# Nanobody design against a reactive intermediate/imine deaminase

The target is the reactive intermediate/imine deaminase of Lacticaseibacillus.

Target sequence: MIKRLTSTNAPAPIGSYSAATQIGSVLFTSGQLPFIPESKDIPDGIIAQTKQVMANLNHILVDNGTSFDHVAKTTVYINDLKLLPTFDQVYRSYFHDGFPARTAVLVSELPAQTLLEVDMVAEVPED

Starting nanobody, numbered sequentially along the chain: QVKLQESGGGLVQPGGSLRLSCASSVPVSSIILLGWYRQAPGKQRELVAGIFRGGSTDYADSVKGRFTISRDDAKNTVFLQMNSLTTEDTAVYYCNAFDAKSPYGEDYWGQGTQVTVSS

Here is the predicted structure of the unmutated complex.
């Protein structure tokens, strides 16, 4: 059965989607844009936007019983490949014992003129 | 947990230079990302320059070619060399340390140092 999940500390969904869904022990986050919760402001530049996306993802994971240590797959949509090395240096700092599988792709445009969008697939530990 | 103290701000004429320093209470070599931000009156704080532990740097477009971020690991100090200053560079400048040990990431801020560019 598919559970529809929420996160009070991540930006509220702005469309027809859940913050995350879960089937069995597998959790799928929605794509996270670098919106600051509540204000929906977008920080300037790739460093600040990556930090914000990672914070939003972390809220979703932790609020629903998992963590970055249980992420199996990350998908990155980025609007300029030249930003990817800087994104990676910030992104990698959140992982301590190895990295998830990852896809990164160039897209021509992202909502609200953001630089990146990221989603994750994670395992939810039983107990 | 990380304490940062800026120095080197002041009044300078357009076209002049200043060097900002930021002393860290912990080894700068242990910090993933060090940076300088600035906040002008009525504006939001913005990133000016960042330096990663591996040595790569990133700059705001408005300061590229004029500002240089560097660090001295032996002195636990981060520097911002500011050249060719204009009145648009007038702001309080803040040192920042980012540490992702927390799942949310933690930013630590200094108290700021005023830079004023005026004739």
């Amino acid at each position: 059965m598919i559970k529809r999940l929420t996160s009070t500390n991540a930006p509220a969904p702005i469309g027809s989607y859940s913050a995350a869904t879960q089937i069995g022990s597998v959790l799928f986050t929605s794509g996270q844009l670098p919106f600051i919760p509540e204000s929906k402001d977008i920080p300037d530049g790739i460093i600040a936007q990556t930090k914000q996306v990672m914070a939003n993802l972390n809220h979703i994971l932790v609020d629903n019983g998992t963590s970055f240590d249980h992420v199996a797959k990350t998908t990155v949509y980025i609007n300029d490949l030249k930003l990817l090395p800087t994104f990676d240096q910030v992104y990698r700092s959140y992982f301590h014992d190895g990295f998830p599988a990852r896809t990164a792709v160039l897209v021509s445009e992202l909502p609200a003129q953001t630089l990146l969008e990221v989603d994750m697939v994670a395992e939810v530990p039983e107990d | 947990q990380v304490k940062l103290q800026e120095s080197g701000g002041g009044l300078v004429q357009p076209g002049g230079s200043l060097r900002l320093s930021c002393a860290s209470s912990v080894p700068v070599s242990s910090i993933i990302l060090l940076g300088w931000y600035r906040q002008a009156p009525g504006k939001q704080r913005e990133l000016v320059a960042g330096i990663f532990r591996g040595g790569s740097t990133d700059y705001a477009d408005s300061v590229k070619g004029r500002f240089t971020i560097s660090r001295d690991d032996a002195k636990n100090t981060v520097f911002l060399q500011m050249n060719s200053l204009t009145t648009e560079d007038t702001a309080v400048y803040y040192c920042n340390a980012f540490d992702a040990k927390s799942p949310y990431g933690e930013d630590y801020w200094g108290q700021g140092t005023q830079v004023t560019v005026s004739s």

All structures and outcomes here are computed predictions, not experimental measurements.

## Candidate 1

Q: What follows from changing the binder's P to G at position 103, in CDR3?

A: Predicted affinity rises. Both residues form a backbone hydrogen bond to target N58, so that contact does not explain the gain. Glycine may let the loop settle more comfortably than rigid proline does. This becomes the parent sequence.

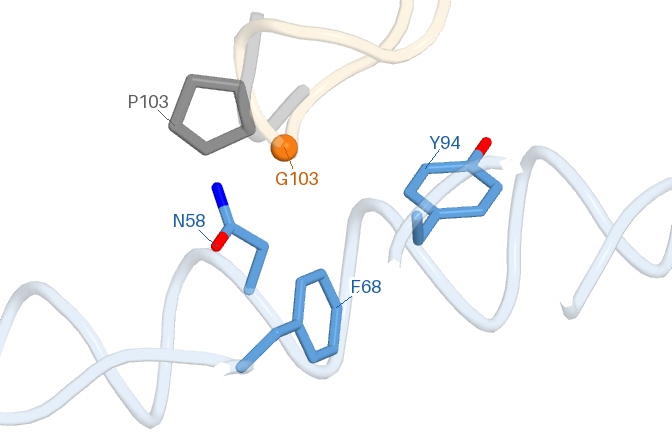
P to G at position 103 near target N58, F68 and Y94, with the old side chain gray, the new orange and target residues blue. The close-ups each come from a single predicted structure, whose polar contacts are dashed; a bond that most other predictions lack is treated as absent in the text.

## Candidate 2

Q: How does the binder fare with F to L at position 52 (CDR2) and G to V at position 105 (CDR3)?

A: Predicted affinity falls sharply, and the complex cannot be modelled reliably. In the parent sequence, F52 rests against target I47, T86, Q89 and V90, while G105 grazes target Y94. Leucine may underfill the patch, or valine may strain the loop, but their effects cannot be separated. Neither is kept.

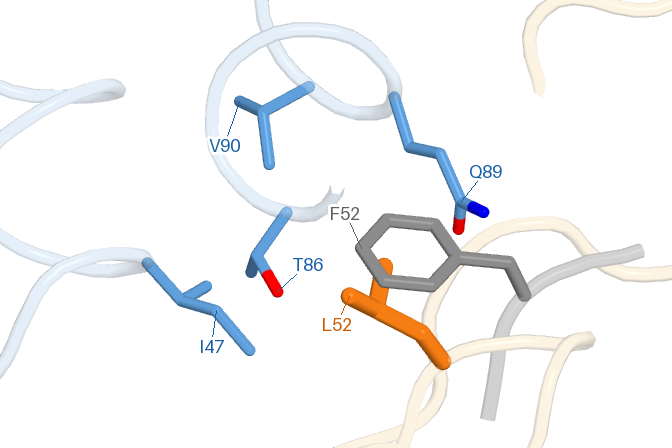
F to L at position 52, with target I47, T86, Q89 and V90.

## Candidate 3

Q: What is the effect of A to G at position 100, in CDR3?

A: Predicted affinity is essentially unchanged. Alanine touches target S93 and Y94, whereas glycine makes a backbone hydrogen bond to S93. The bond may offset the lost packing. A100 stays.

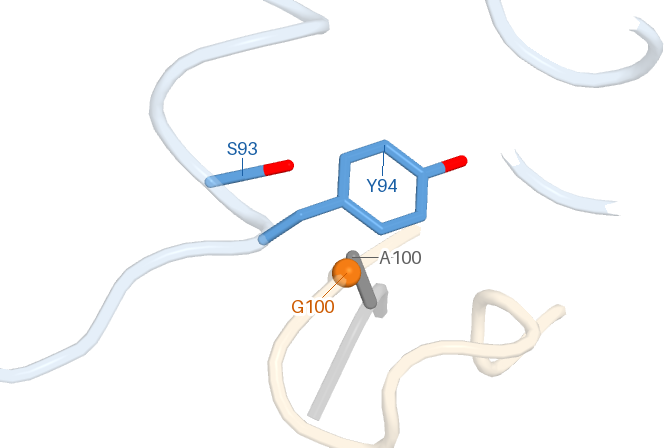
A to G at position 100, with target S93 and Y94.

## Candidate 4

Q: And A to M at position 100?

A: This is a predicted loss. Methionine meets the same target residues as alanine, S93 and Y94, so its long, flexible chain may be an awkward fit that reaches no new partner. The change is dropped.

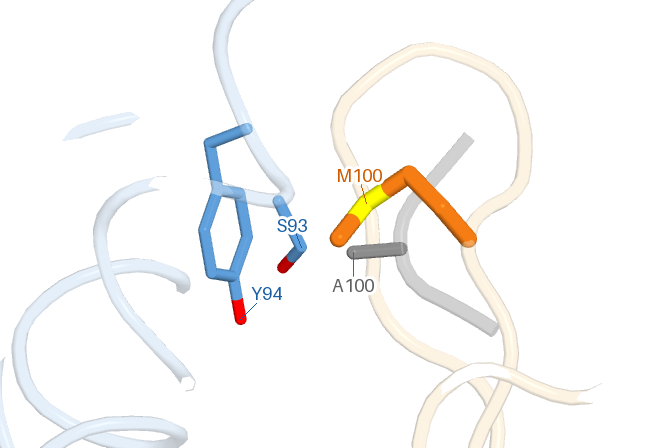
A to M at position 100, with target S93 and Y94.

## Candidate 5

Q: What does G to S at position 103 do?

A: It is expected to reduce affinity. The backbone hydrogen bond to target N58 disappears, and serine only brushes N58, F68 and Y94. Proline and glycine both make that bond, which suggests that backbone shape matters more here than a polar side chain. G103 stays.

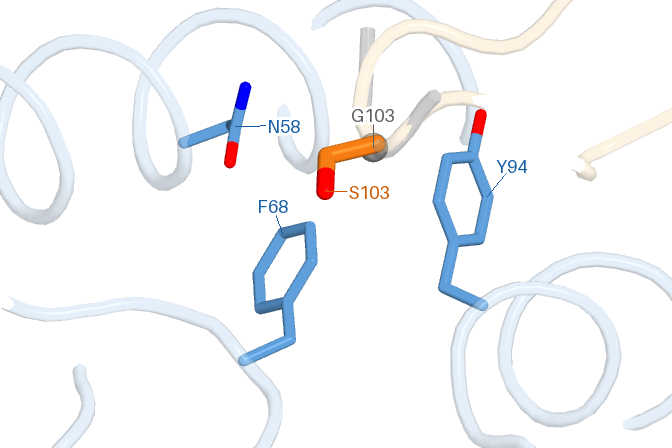
G to S at position 103, with target N58, F68 and Y94.

## Candidate 6

Q: How does S to F at position 56, in CDR2, compare with the parent sequence?

A: It comes out ahead in the prediction. Serine's hydrogen bond to target Q89 gives way to a ring lying against P85, T86 and Q89. Covering this helical surface probably outweighs both that bond and the lost contact between binder L47 and target I47. F56 is carried forward.

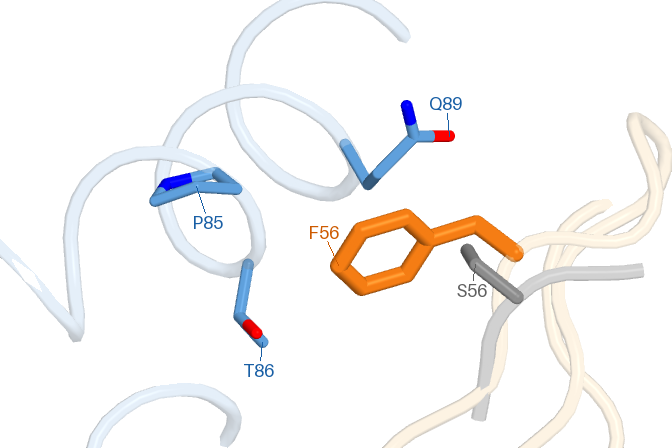
S to F at position 56, with target P85, T86 and Q89.

## Candidate 7

Q: What about F to Y at position 56?

A: The prediction is about level. Tyrosine keeps the ring contacts with target P85, T86 and Q89 and adds hydrogen bonds to T86, including its backbone. These may only repay the cost of taking polar groups out of water. F56 remains.

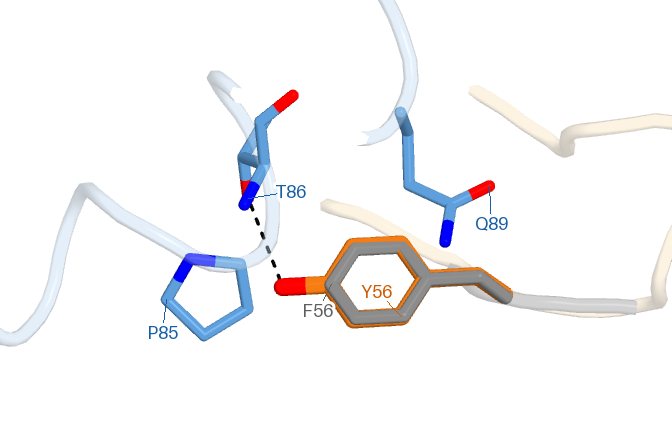
F to Y at position 56, with target P85, T86 and Q89.

## Candidate 8

Q: What happens with L to M at position 33, in CDR1?

A: Predicted affinity holds steady. Both side chains sit against target I47, and their similar size and nonpolar character probably make them interchangeable. The parent sequence keeps L33.

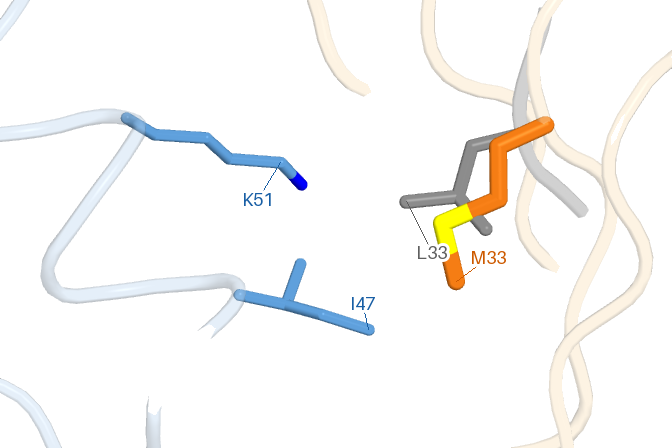
L to M at position 33, with target I47 and K51.

## Candidate 9

Q: What results from D to M at position 107, in CDR3?

A: The result is a large predicted loss, with no dependable binding arrangement. Aspartate forms a salt bridge with target K51, which uncharged methionine cannot replace. That pairing likely helps anchor the loop, and D107 stays.

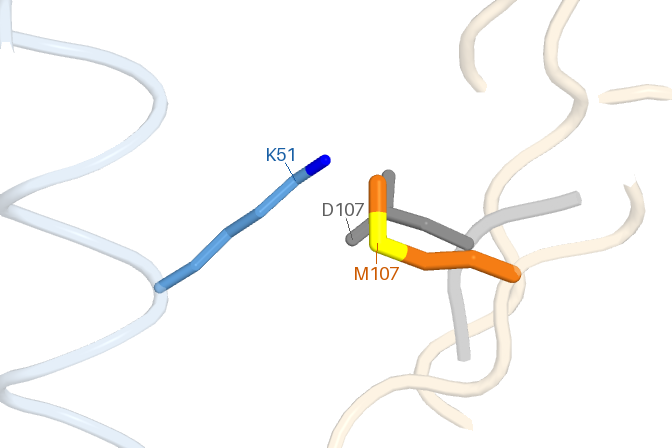
D to M at position 107, with target K51.

## Candidate 10

Q: Where does D to Y at position 58, in CDR2, leave the design?

A: It comes out roughly even in the prediction. Aspartate touches and hydrogen-bonds to target T86. Tyrosine instead leans on target I47, and binder L47 regains its contact there too. The polar and nonpolar options seem to balance, and D58 is retained.

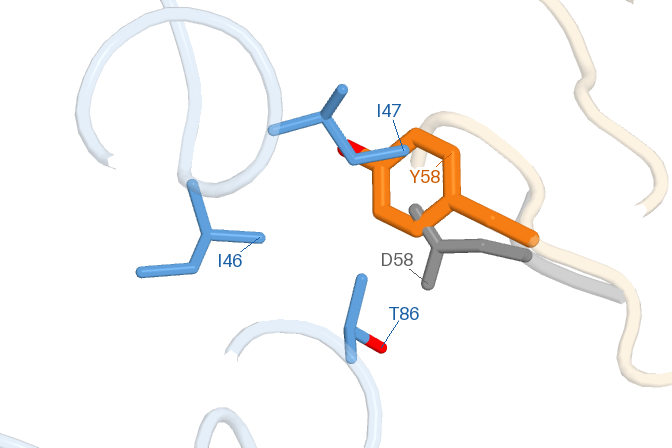
D to Y at position 58, with target I46, I47 and T86.

## Candidate 11

Q: What is the outcome of F to K at position 98, in CDR3?

A: Predicted affinity decreases steeply, and the binder's placement becomes uncertain. Phenylalanine lies against target K51, whose side chain offers a hydrocarbon stem. Lysine removes the ring and probably brings two positive charges together. The change is discarded.

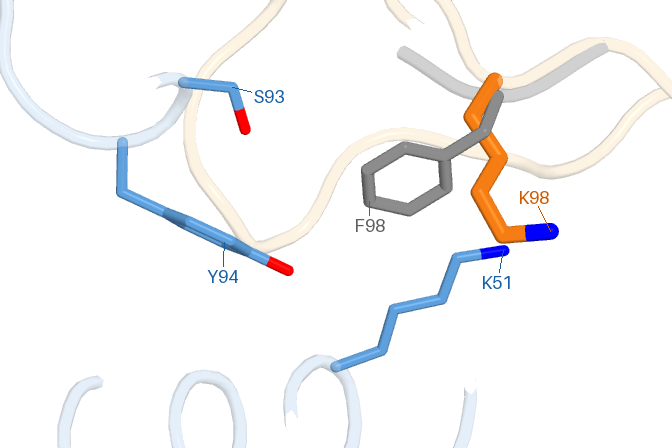
F to K at position 98, superimposed on the parent's pose, with target K51, S93 and Y94.

## Candidate 12

Q: How does D to G at position 107 fare?

A: It falls far behind in the prediction, without a trustworthy model of the complex. Glycine, like methionine, cannot form the salt bridge to target K51. Similar losses with a tiny and a long residue point to the missing charge rather than size. D107 stays.

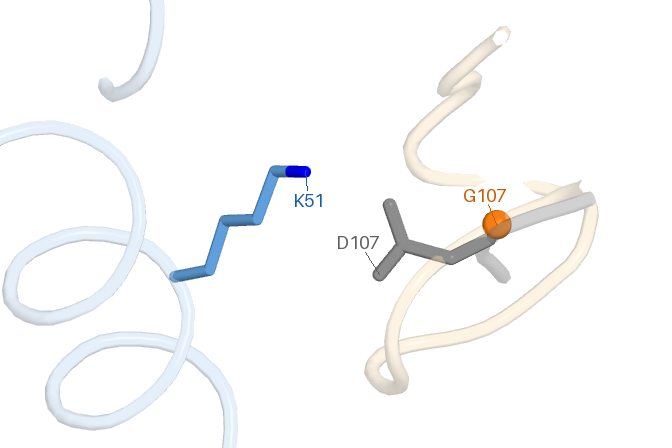
D to G at position 107, with target K51.

## Candidate 13

Q: What comes of pairing I to V at position 32 (CDR1) with S to G at position 102 (CDR3)?

A: Predicted affinity increases. Valine preserves isoleucine's contact with target S93. Where S102 only skims target N58, G102 forms a backbone hydrogen bond to it, and binder Y104 gains a hydrogen bond to target H59. A more pliable loop may help, but neither change is tested alone. Both enter the parent sequence.

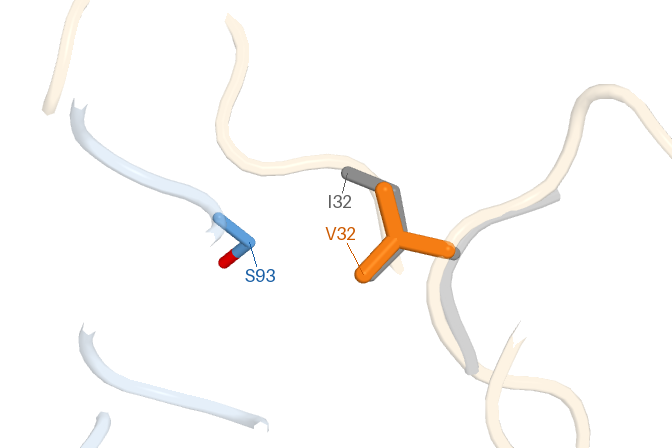
I to V at position 32, with target S93.

## Candidate 14

Q: What happens when CDR2 takes both F to Y at position 52 and D to Y at position 58?

A: A large loss is predicted, and no convincing complex emerges. In the parent sequence, F52 contacts target I47, Q89 and V90, and D58 touches target T86. Y58 alone is neutral in an earlier parent, so suspicion falls on burying a hydroxyl at 52, although the two tyrosines could also crowd each other. Neither is adopted.

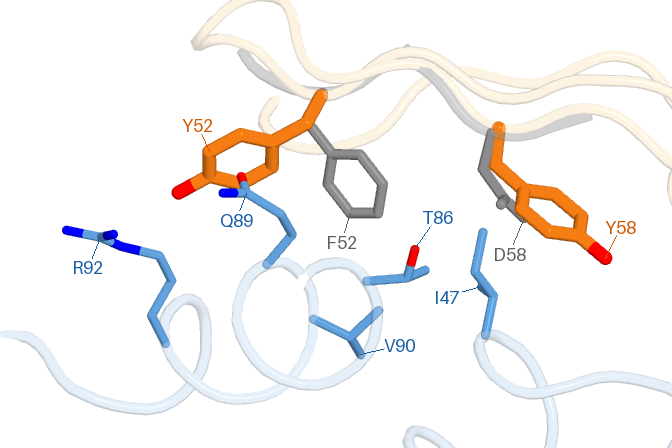
F to Y at position 52 and D to Y at position 58, superimposed on the parent's pose, with target I47, T86, Q89, V90 and R92.

## Candidate 15

Q: What does A to V at position 100 bring?

A: It is expected to enhance affinity. Valine meets target S93 and Y94, as alanine does, and its compact branch may fill the space better without methionine's length. The backbone hydrogen bond to target N58 shifts from binder G102 to G103, and binder Y104 loses its contacts with target H59, so those appear dispensable. V100 is kept.

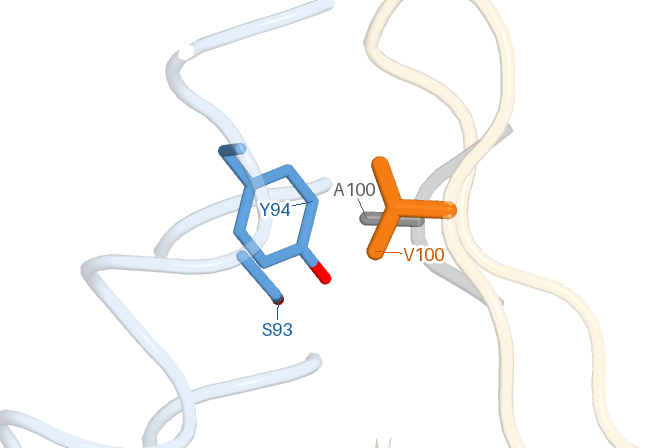
A to V at position 100, with target S93 and Y94.

## What the target wants from a binder

Candidate 15 is the best design, with a confidently modelled interface and a large predicted gain over the start. It carries V32, F56, V100, G102 and G103.

Final sequence: QVKLQESGGGLVQPGGSLRLSCASSVPVSSIVLLGWYRQAPGKQRELVAGIFRGGFTDYADSVKGRFTISRDDAKNTVFLQMNSLTTEDTAVYYCNAFDVKGGYGEDYWGQGTQVTVSS

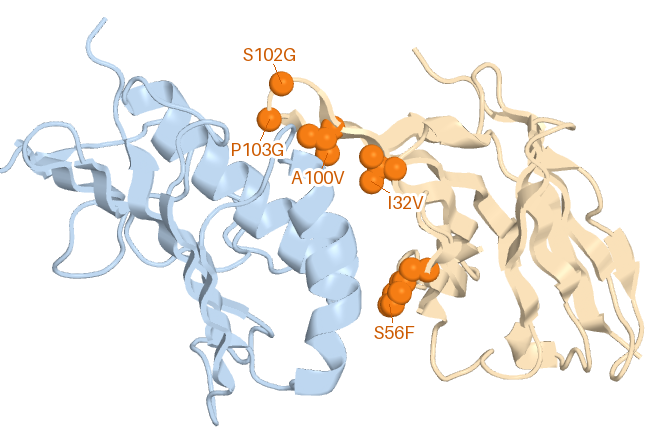
The final complex, with the target pale blue, the binder pale orange and side chains that differ from the start as orange spheres.

The predictions favor nonpolar side chains across this largely helical site. Binder F52 covers target I47, Q89 and V90, and an aromatic ring at 56 covers P85, T86 and Q89. Leucine or methionine at 33 suits target I47, while compact valine at 100 suits S93 and Y94. Position 58 accepts aspartate or, as a lone change, tyrosine.

Around target K51, the predictions favor a negative charge at binder position 107 and the ring of F98. Near target N58, they favor glycine at 103, supplying a backbone hydrogen bond beside Y104. V32 and G102 are supported only as a pair.

They disfavor an uncharged residue at 107, lysine at 98, methionine at 100 and serine at 103. Replacing F52 also looks risky, though it is only tried alongside other changes.